Biochemist: An arginine on a loop of this Bacillus cereus thermonuclease family protein stands out, with several side chains of a nanobody gathered around it. Here are both chains, each numbered sequentially rather than by an antibody scheme.

Target: MDGDTIIVDNKGQEKKVRMLLLDTPESVKPNEAPMPYRKEASHYTKQLLEGKTVELVYDKGQKQDHYQRDLAYVFLNRKCVESEILREGLGVVRYVKEPNTTLYEDFKQAQEEEKKEKKGVWSKNGYVTQKGKETSYN

Starting nanobody: QVQLVESGGGLVQAGGSLRLSCAASRSKNIGTYMGWYRQAPGKQRELVADINIFGRTNYADSVKGRFTIARDNAKNTAYLQMNSLKPEDTAVYYCNAVFAAYSPGDLWGQGTQVTVSS

Structural biologist: That is the target's R78, which forms a salt bridge with the binder's D50 and a hydrogen bond with its Y37. Nearby, CDR1 and CDR2 cover a largely hydrophobic patch including the target's V57, F75 and L103, while CDR3 meets its helices. Every verdict on binding is a prediction from a modelled interface, with structures and outcomes alike computed rather than measured.

Biochemist: The first round is F to L at position 54 in CDR2, where the ring lies against the target's V57 through K60, Y73 and T102. Is predicted binding enhanced?

Structural biologist: No, essentially unaltered, so F54 stays. Leucine keeps only the target's V57, suggesting that the ring's wider contacts add little here.

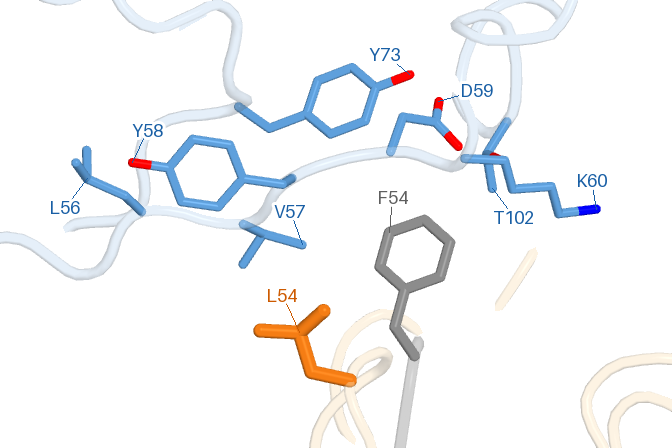
F to L at position 54 near the target's V57 and Y73, with the old side chain gray, the new one orange and target residues blue. Dashes in these pictures mark polar contacts in a single prediction; only those that persist from model to model count as bonds in the text.

Biochemist: Next come T to D at position 32, N to K at 52 and A to Y at 100. T32 rests on the target's F75 and L103, N52 grazes its E55 and V57, and A100 meets its F107 and hydrogen-bonds to R87 through the backbone. What happens to predicted affinity?

Structural biologist: It falls sharply, and no reliable bound arrangement emerges. A charge against hydrophobic residues or crowding by tyrosine could be responsible, but the mutations cannot be separated.

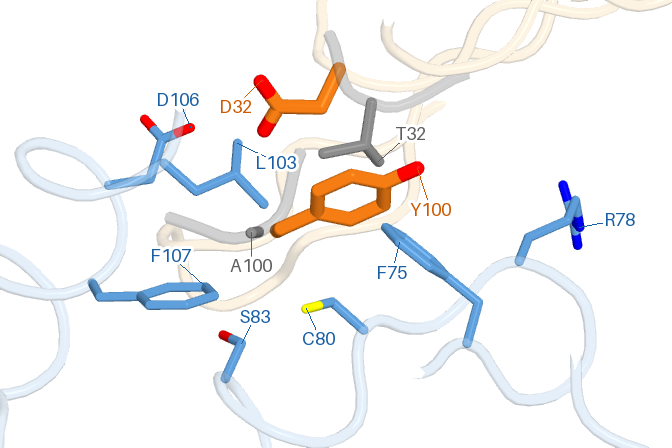
A to Y at position 100 and T to D at 32, with the target's F75, L103 and F107.

Biochemist: Is modelled binding worse or better with F to N at position 54, A to G at 100 and S to I at 103, where serine leans on the target's R87?

Structural biologist: Far worse, with no trustworthy placement of the binder. Glycine may loosen CDR3, though any of the three could contribute.

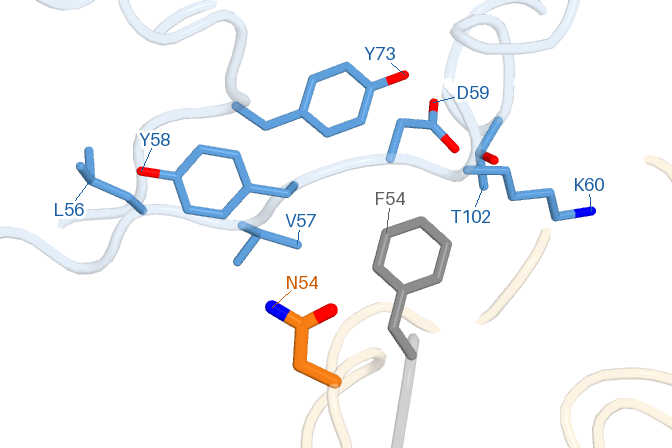
F to N at position 54, with the target's V57, Y73 and T102.

Biochemist: What's the predicted outcome of F to K at position 54 alone, replacing that ring beside the target's V57?

Structural biologist: No meaningful shift, so the starting design remains. Lysine touches the target's V57, forms a salt bridge with E55 and hydrogen-bonds to the L56 backbone. The binder's I53 gains packing, but its Y33 and Y37 lose hydrogen bonds, so the changes plausibly cancel.

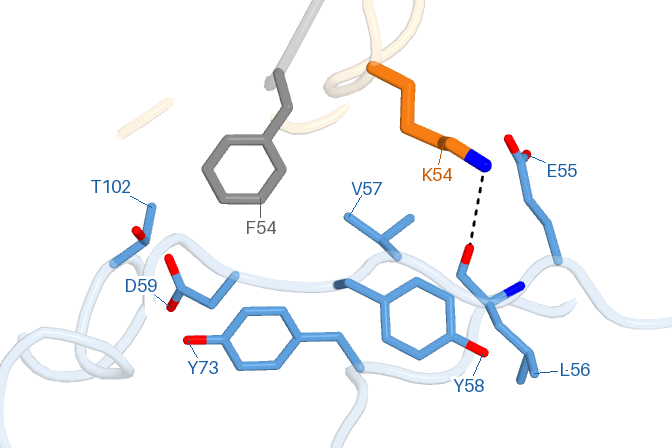
F to K at position 54, with the target's E55, L56 and V57.

Biochemist: Take I to T at position 53, where isoleucine sits against the target's T102 and L103. Is that a stronger predicted binder or a weaker one?

Structural biologist: A weaker one. Threonine only brushes the target's T102, and is probably too small and polar for this patch.

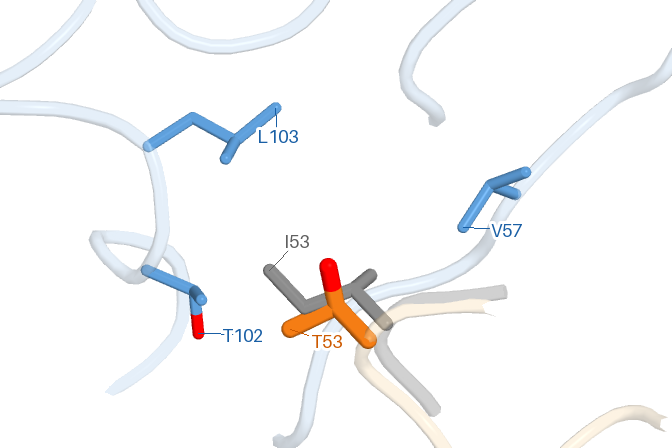
I to T at position 53, with the target's V57, T102 and L103.

Biochemist: Now N to L at position 29, I to F at 53 and R to S at 56. N29 hydrogen-bonds to the target's Q109, I53 meets its T102 and L103, and R56 pairs with its E55. How does this variant fare?

Structural biologist: It fares better in the prediction and becomes the best design so far. L29 lies along the target's E105 and D106, while F53 adds V57, Y73 and F75 to isoleucine's contacts. S56 makes no lasting contact. Fuller hydrophobic packing probably outweighs the lost polar bonds, though no single mutation can take the credit.

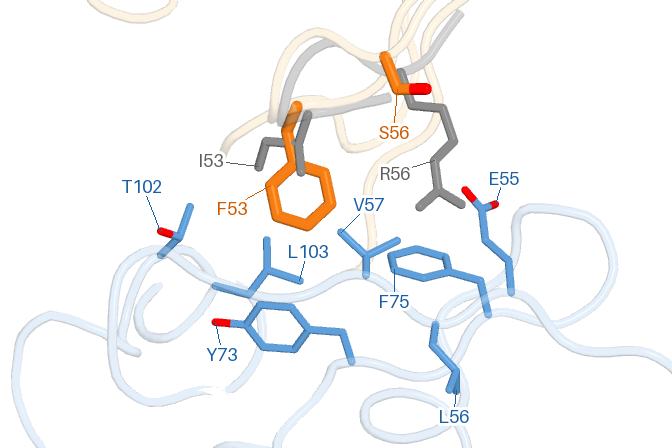
I to F at position 53 and R to S at 56, with the target's E55, V57, Y73 and F75.

Biochemist: On that design, consider G to A at position 31, S to R at 103 and G to P at 105. Neither glycine holds a steady contact, and S103 touches the target's R87. Is predicted binding enhanced?

Structural biologist: Yes, enhanced, and all three carry forward. R103 forms a salt bridge with the target's E88, despite the like charges of R87 and K119 nearby. P105 skims the target's K79, and A31 stays clear. The bridge may help, as may stiffening the loops by replacing glycines.

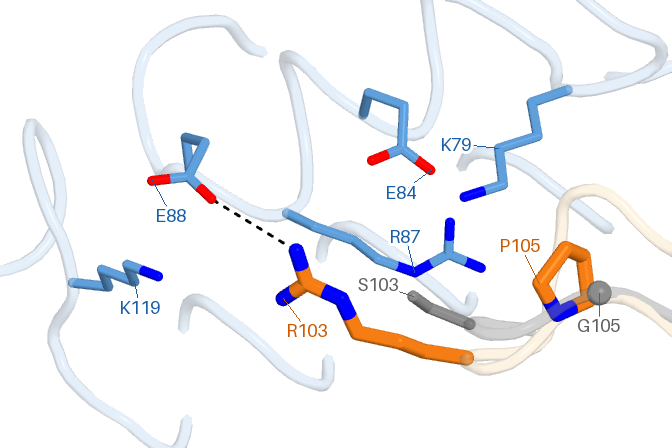
S to R at position 103 and G to P at 105, with the target's K79, R87 and E88.

Biochemist: Then Y to I at position 33, D to S at 50 and P to L at 105. Y33 hydrogen-bonds to the target's E55 and lies against F75 and R78, D50 pairs with R78, and P105 skims K79. What happens to predicted affinity?

Structural biologist: It falls. I33 keeps only the target's R78, S50 makes no stable contact, and L105 rests on the target's K79. The binder's D106 picks up a bridge to R78, but its Y37 lets go, and CDR3 loses backbone bonds to the target's R87. Dismantling those polar contacts is a likely cost.

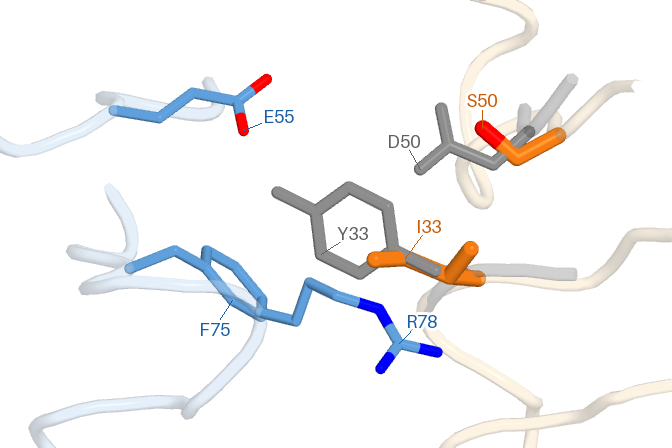
Y to I at position 33 and D to S at 50, with the target's E55, F75 and R78.

Biochemist: What about D to G at position 50, F to H at 53 and F to I at 99? D50 holds the target's R78, F53 fills the hydrophobic patch, and F99 grazes the target's D106. Worse or better?

Structural biologist: Much worse by prediction, with no dependable complex to inspect. Losing the salt bridge while making the ring polar may undermine two anchors at once.

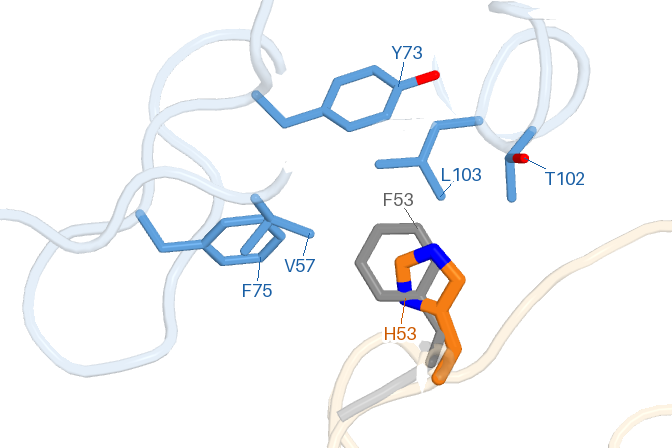
F to H at position 53, with the target's V57, Y73, F75 and L103.

Biochemist: Next are F to N at position 53, F to L at 54 and R to S at 103. The rings lie around the target's V57 and T102, and R103 pairs with its E88. What's the predicted outcome?

Structural biologist: A large reduction. N53 hardly reaches the target's V57 and T102, L54 meets V57 and Y58, and S103 retains R87 but no salt bridge. Leucine at 54 is tolerated in the starting design, so suspicion falls on the other two.

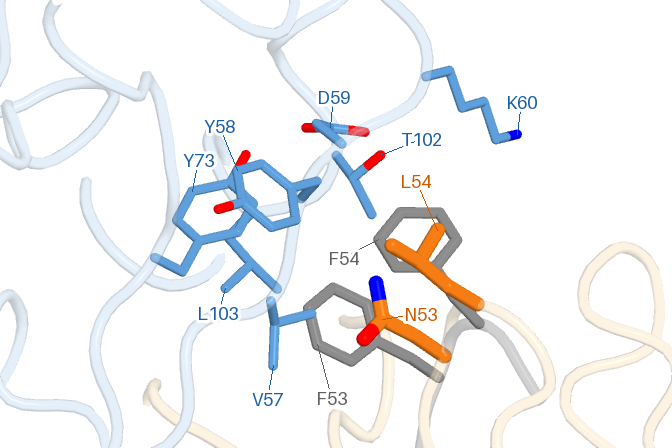
F to L at position 54 and F to N at 53, with the target's V57, Y58 and T102.

Biochemist: With L to G at position 29 in CDR1, where leucine lies along the target's E105 and D106, is the predicted binder stronger or weaker?

Structural biologist: Weaker. Glycine scarcely meets the target's D106, and the binder's neighboring K28 and I30 lose packing too. Leucine probably helps seat this stretch of loop against the helix.

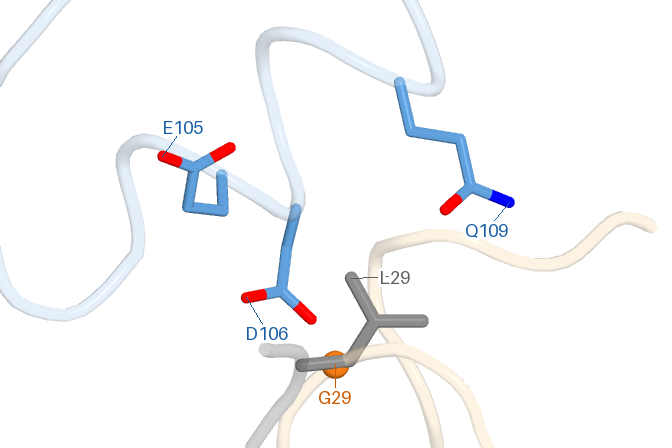
L to G at position 29, with the target's E105, D106 and Q109.

Biochemist: P to N at position 104 changes a CDR3 residue with no steady target contact. How does it fare against the best design so far?

Structural biologist: It fares better in the model and is carried forward. Asparagine makes no lasting contact either, but the binder's R103 now forms salt bridges with the target's E113 and E114 and sits clear of K119. Removing proline seems to let the loop reposition that arginine, although the binder's A100 and Y102 lose backbone bonds to the target's R87.

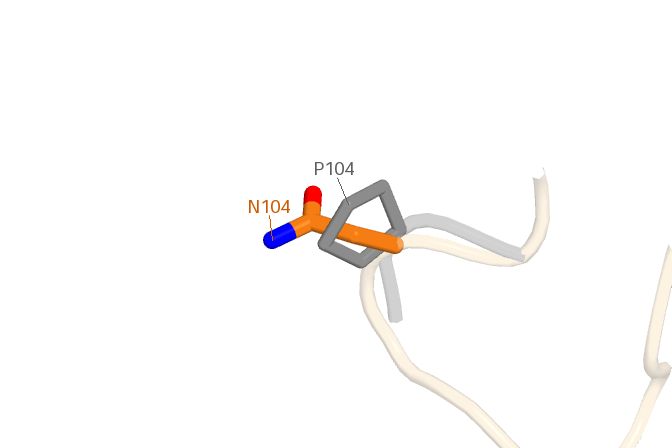
P to N at position 104, with no target residue close enough to be drawn.

Biochemist: Now F to I at position 53, F to L at 54 and R to K at 103, replacing both rings on the patch and the arginine paired with those glutamates. Is predicted binding enhanced?

Structural biologist: No, diminished. I53 touches only the target's T102, L54 meets V57 and Y58, and K103 lies against R87 without either bridge. Hydrophobicity at 53 and positive charge at 103 may be insufficient without the right shape and reach.

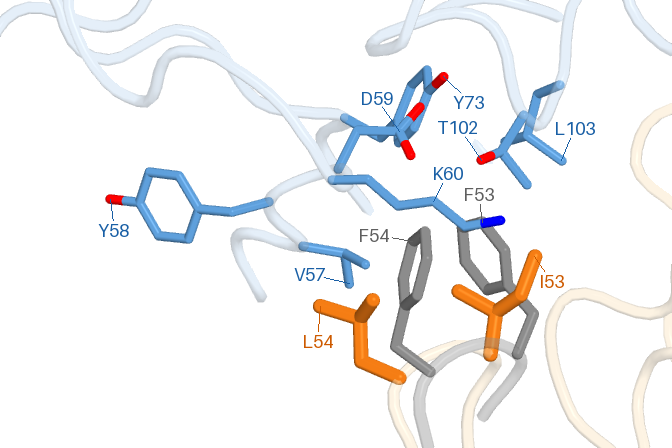
F to I at position 53 and F to L at 54, with the target's V57, Y58 and T102.

Biochemist: Consider T to N at position 32, Y to R at 33 and A to V at 100. T32 and Y33 share the target's F75, Y33 bonds to its E55, and A100 now nestles against its C80 and F107, with a backbone bond to S83. What happens to predicted affinity?

Structural biologist: It falls steeply. R33 pairs with the target's E55 but leaves F75 and R78, while N32 loses L103. V100 touches more of the target, yet the binder's D50 loses its bridge to R78, with its D106 pairing there instead, and its F53 loses the target's V57. Extra bulk may push the interface out of register.

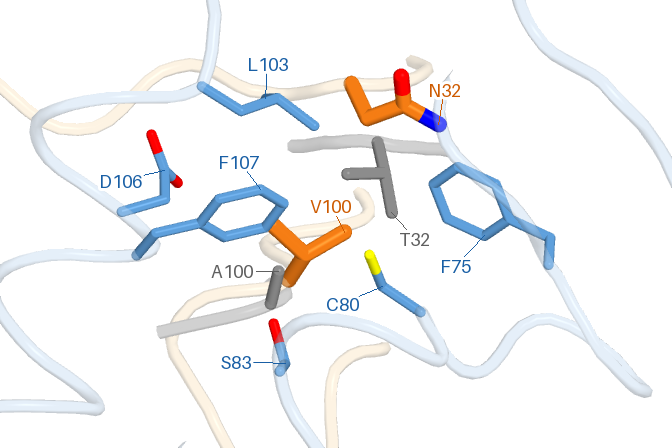
A to V at position 100 and T to N at 32, with the target's F75, C80, L103 and F107.

Biochemist: Then I to N at position 30, Y to E at 33 and A to N at 101. I30 touches the target's T102, Y33 bonds to its E55, and A101 meets its D106 and Q109. The backbones of I30 and A101 bond to the target's D106 and R87, respectively. Worse or better?

Structural biologist: Predicted binding is far worse, and no convincing bound structure appears. E33 might repel the target's E55, and both asparagines replace nonpolar packing, but the cause stays uncertain.

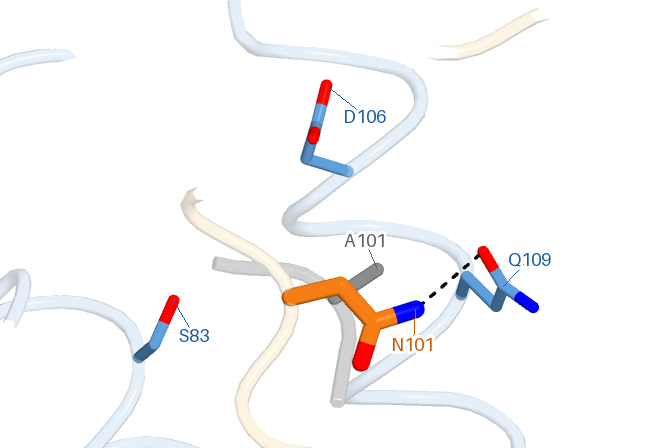
A to N at position 101, with the target's S83, D106 and Q109.

Biochemist: What's the predicted outcome of F to M at position 54, V to E at 98 and R to A at 103? F54 covers the target's V57, D59, K60 and T102, V98 brushes its R78, and R103 bridges its E113 and E114.

Structural biologist: A reduction. M54 keeps the target's V57 and D59, E98 gains a salt bridge with K79, and A103 touches only R87. The new bridge probably cannot repay the loss of arginine's.

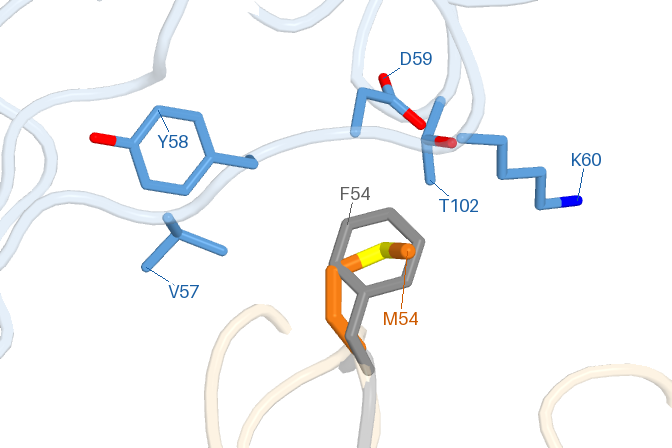
F to M at position 54, with the target's V57, D59, K60 and T102.

Biochemist: Which design comes out best overall?

Structural biologist: The one from round twelve, carrying L29, A31, F53, S56, R103, N104 and P105. It is predicted to bind far better than the start, with a confidently modelled interface.

Final nanobody: QVQLVESGGGLVQAGGSLRLSCAASRSKLIATYMGWYRQAPGKQRELVADINFFGSTNYADSVKGRFTIARDNAKNTAYLQMNSLKPEDTAVYYCNAVFAAYRNPDLWGQGTQVTVSS

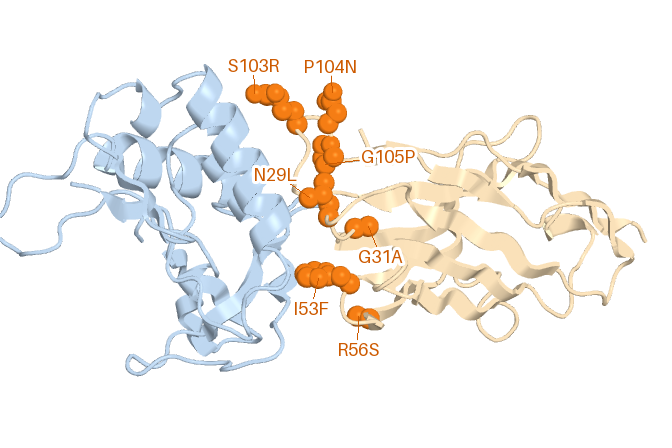
The whole final complex, with the target pale blue, the binder pale orange and side chains that differ from the start as orange spheres.

Biochemist: So what does this target want from a binder?

Structural biologist: The predictions favor phenylalanine at binder position 53, spanning the target's V57, Y73, F75, T102 and L103, and leucine at 29 against its helix. They favor keeping the binder's Y33, Y37 and D50 around the target's R78, and arginine at 103 reaching the target's E113 and E114, with asparagine preferred to proline at 104. Position 54 looks more forgiving, accepting leucine or lysine in the starting design.

The clearest things to avoid are a small polar residue at 53 and glycine at 29. The predictions also lean toward keeping T32, A100 and A101, though that evidence, like that for Y33, D50 and R103, comes from combined mutations. A new salt bridge offers little when it comes at the expense of established contacts.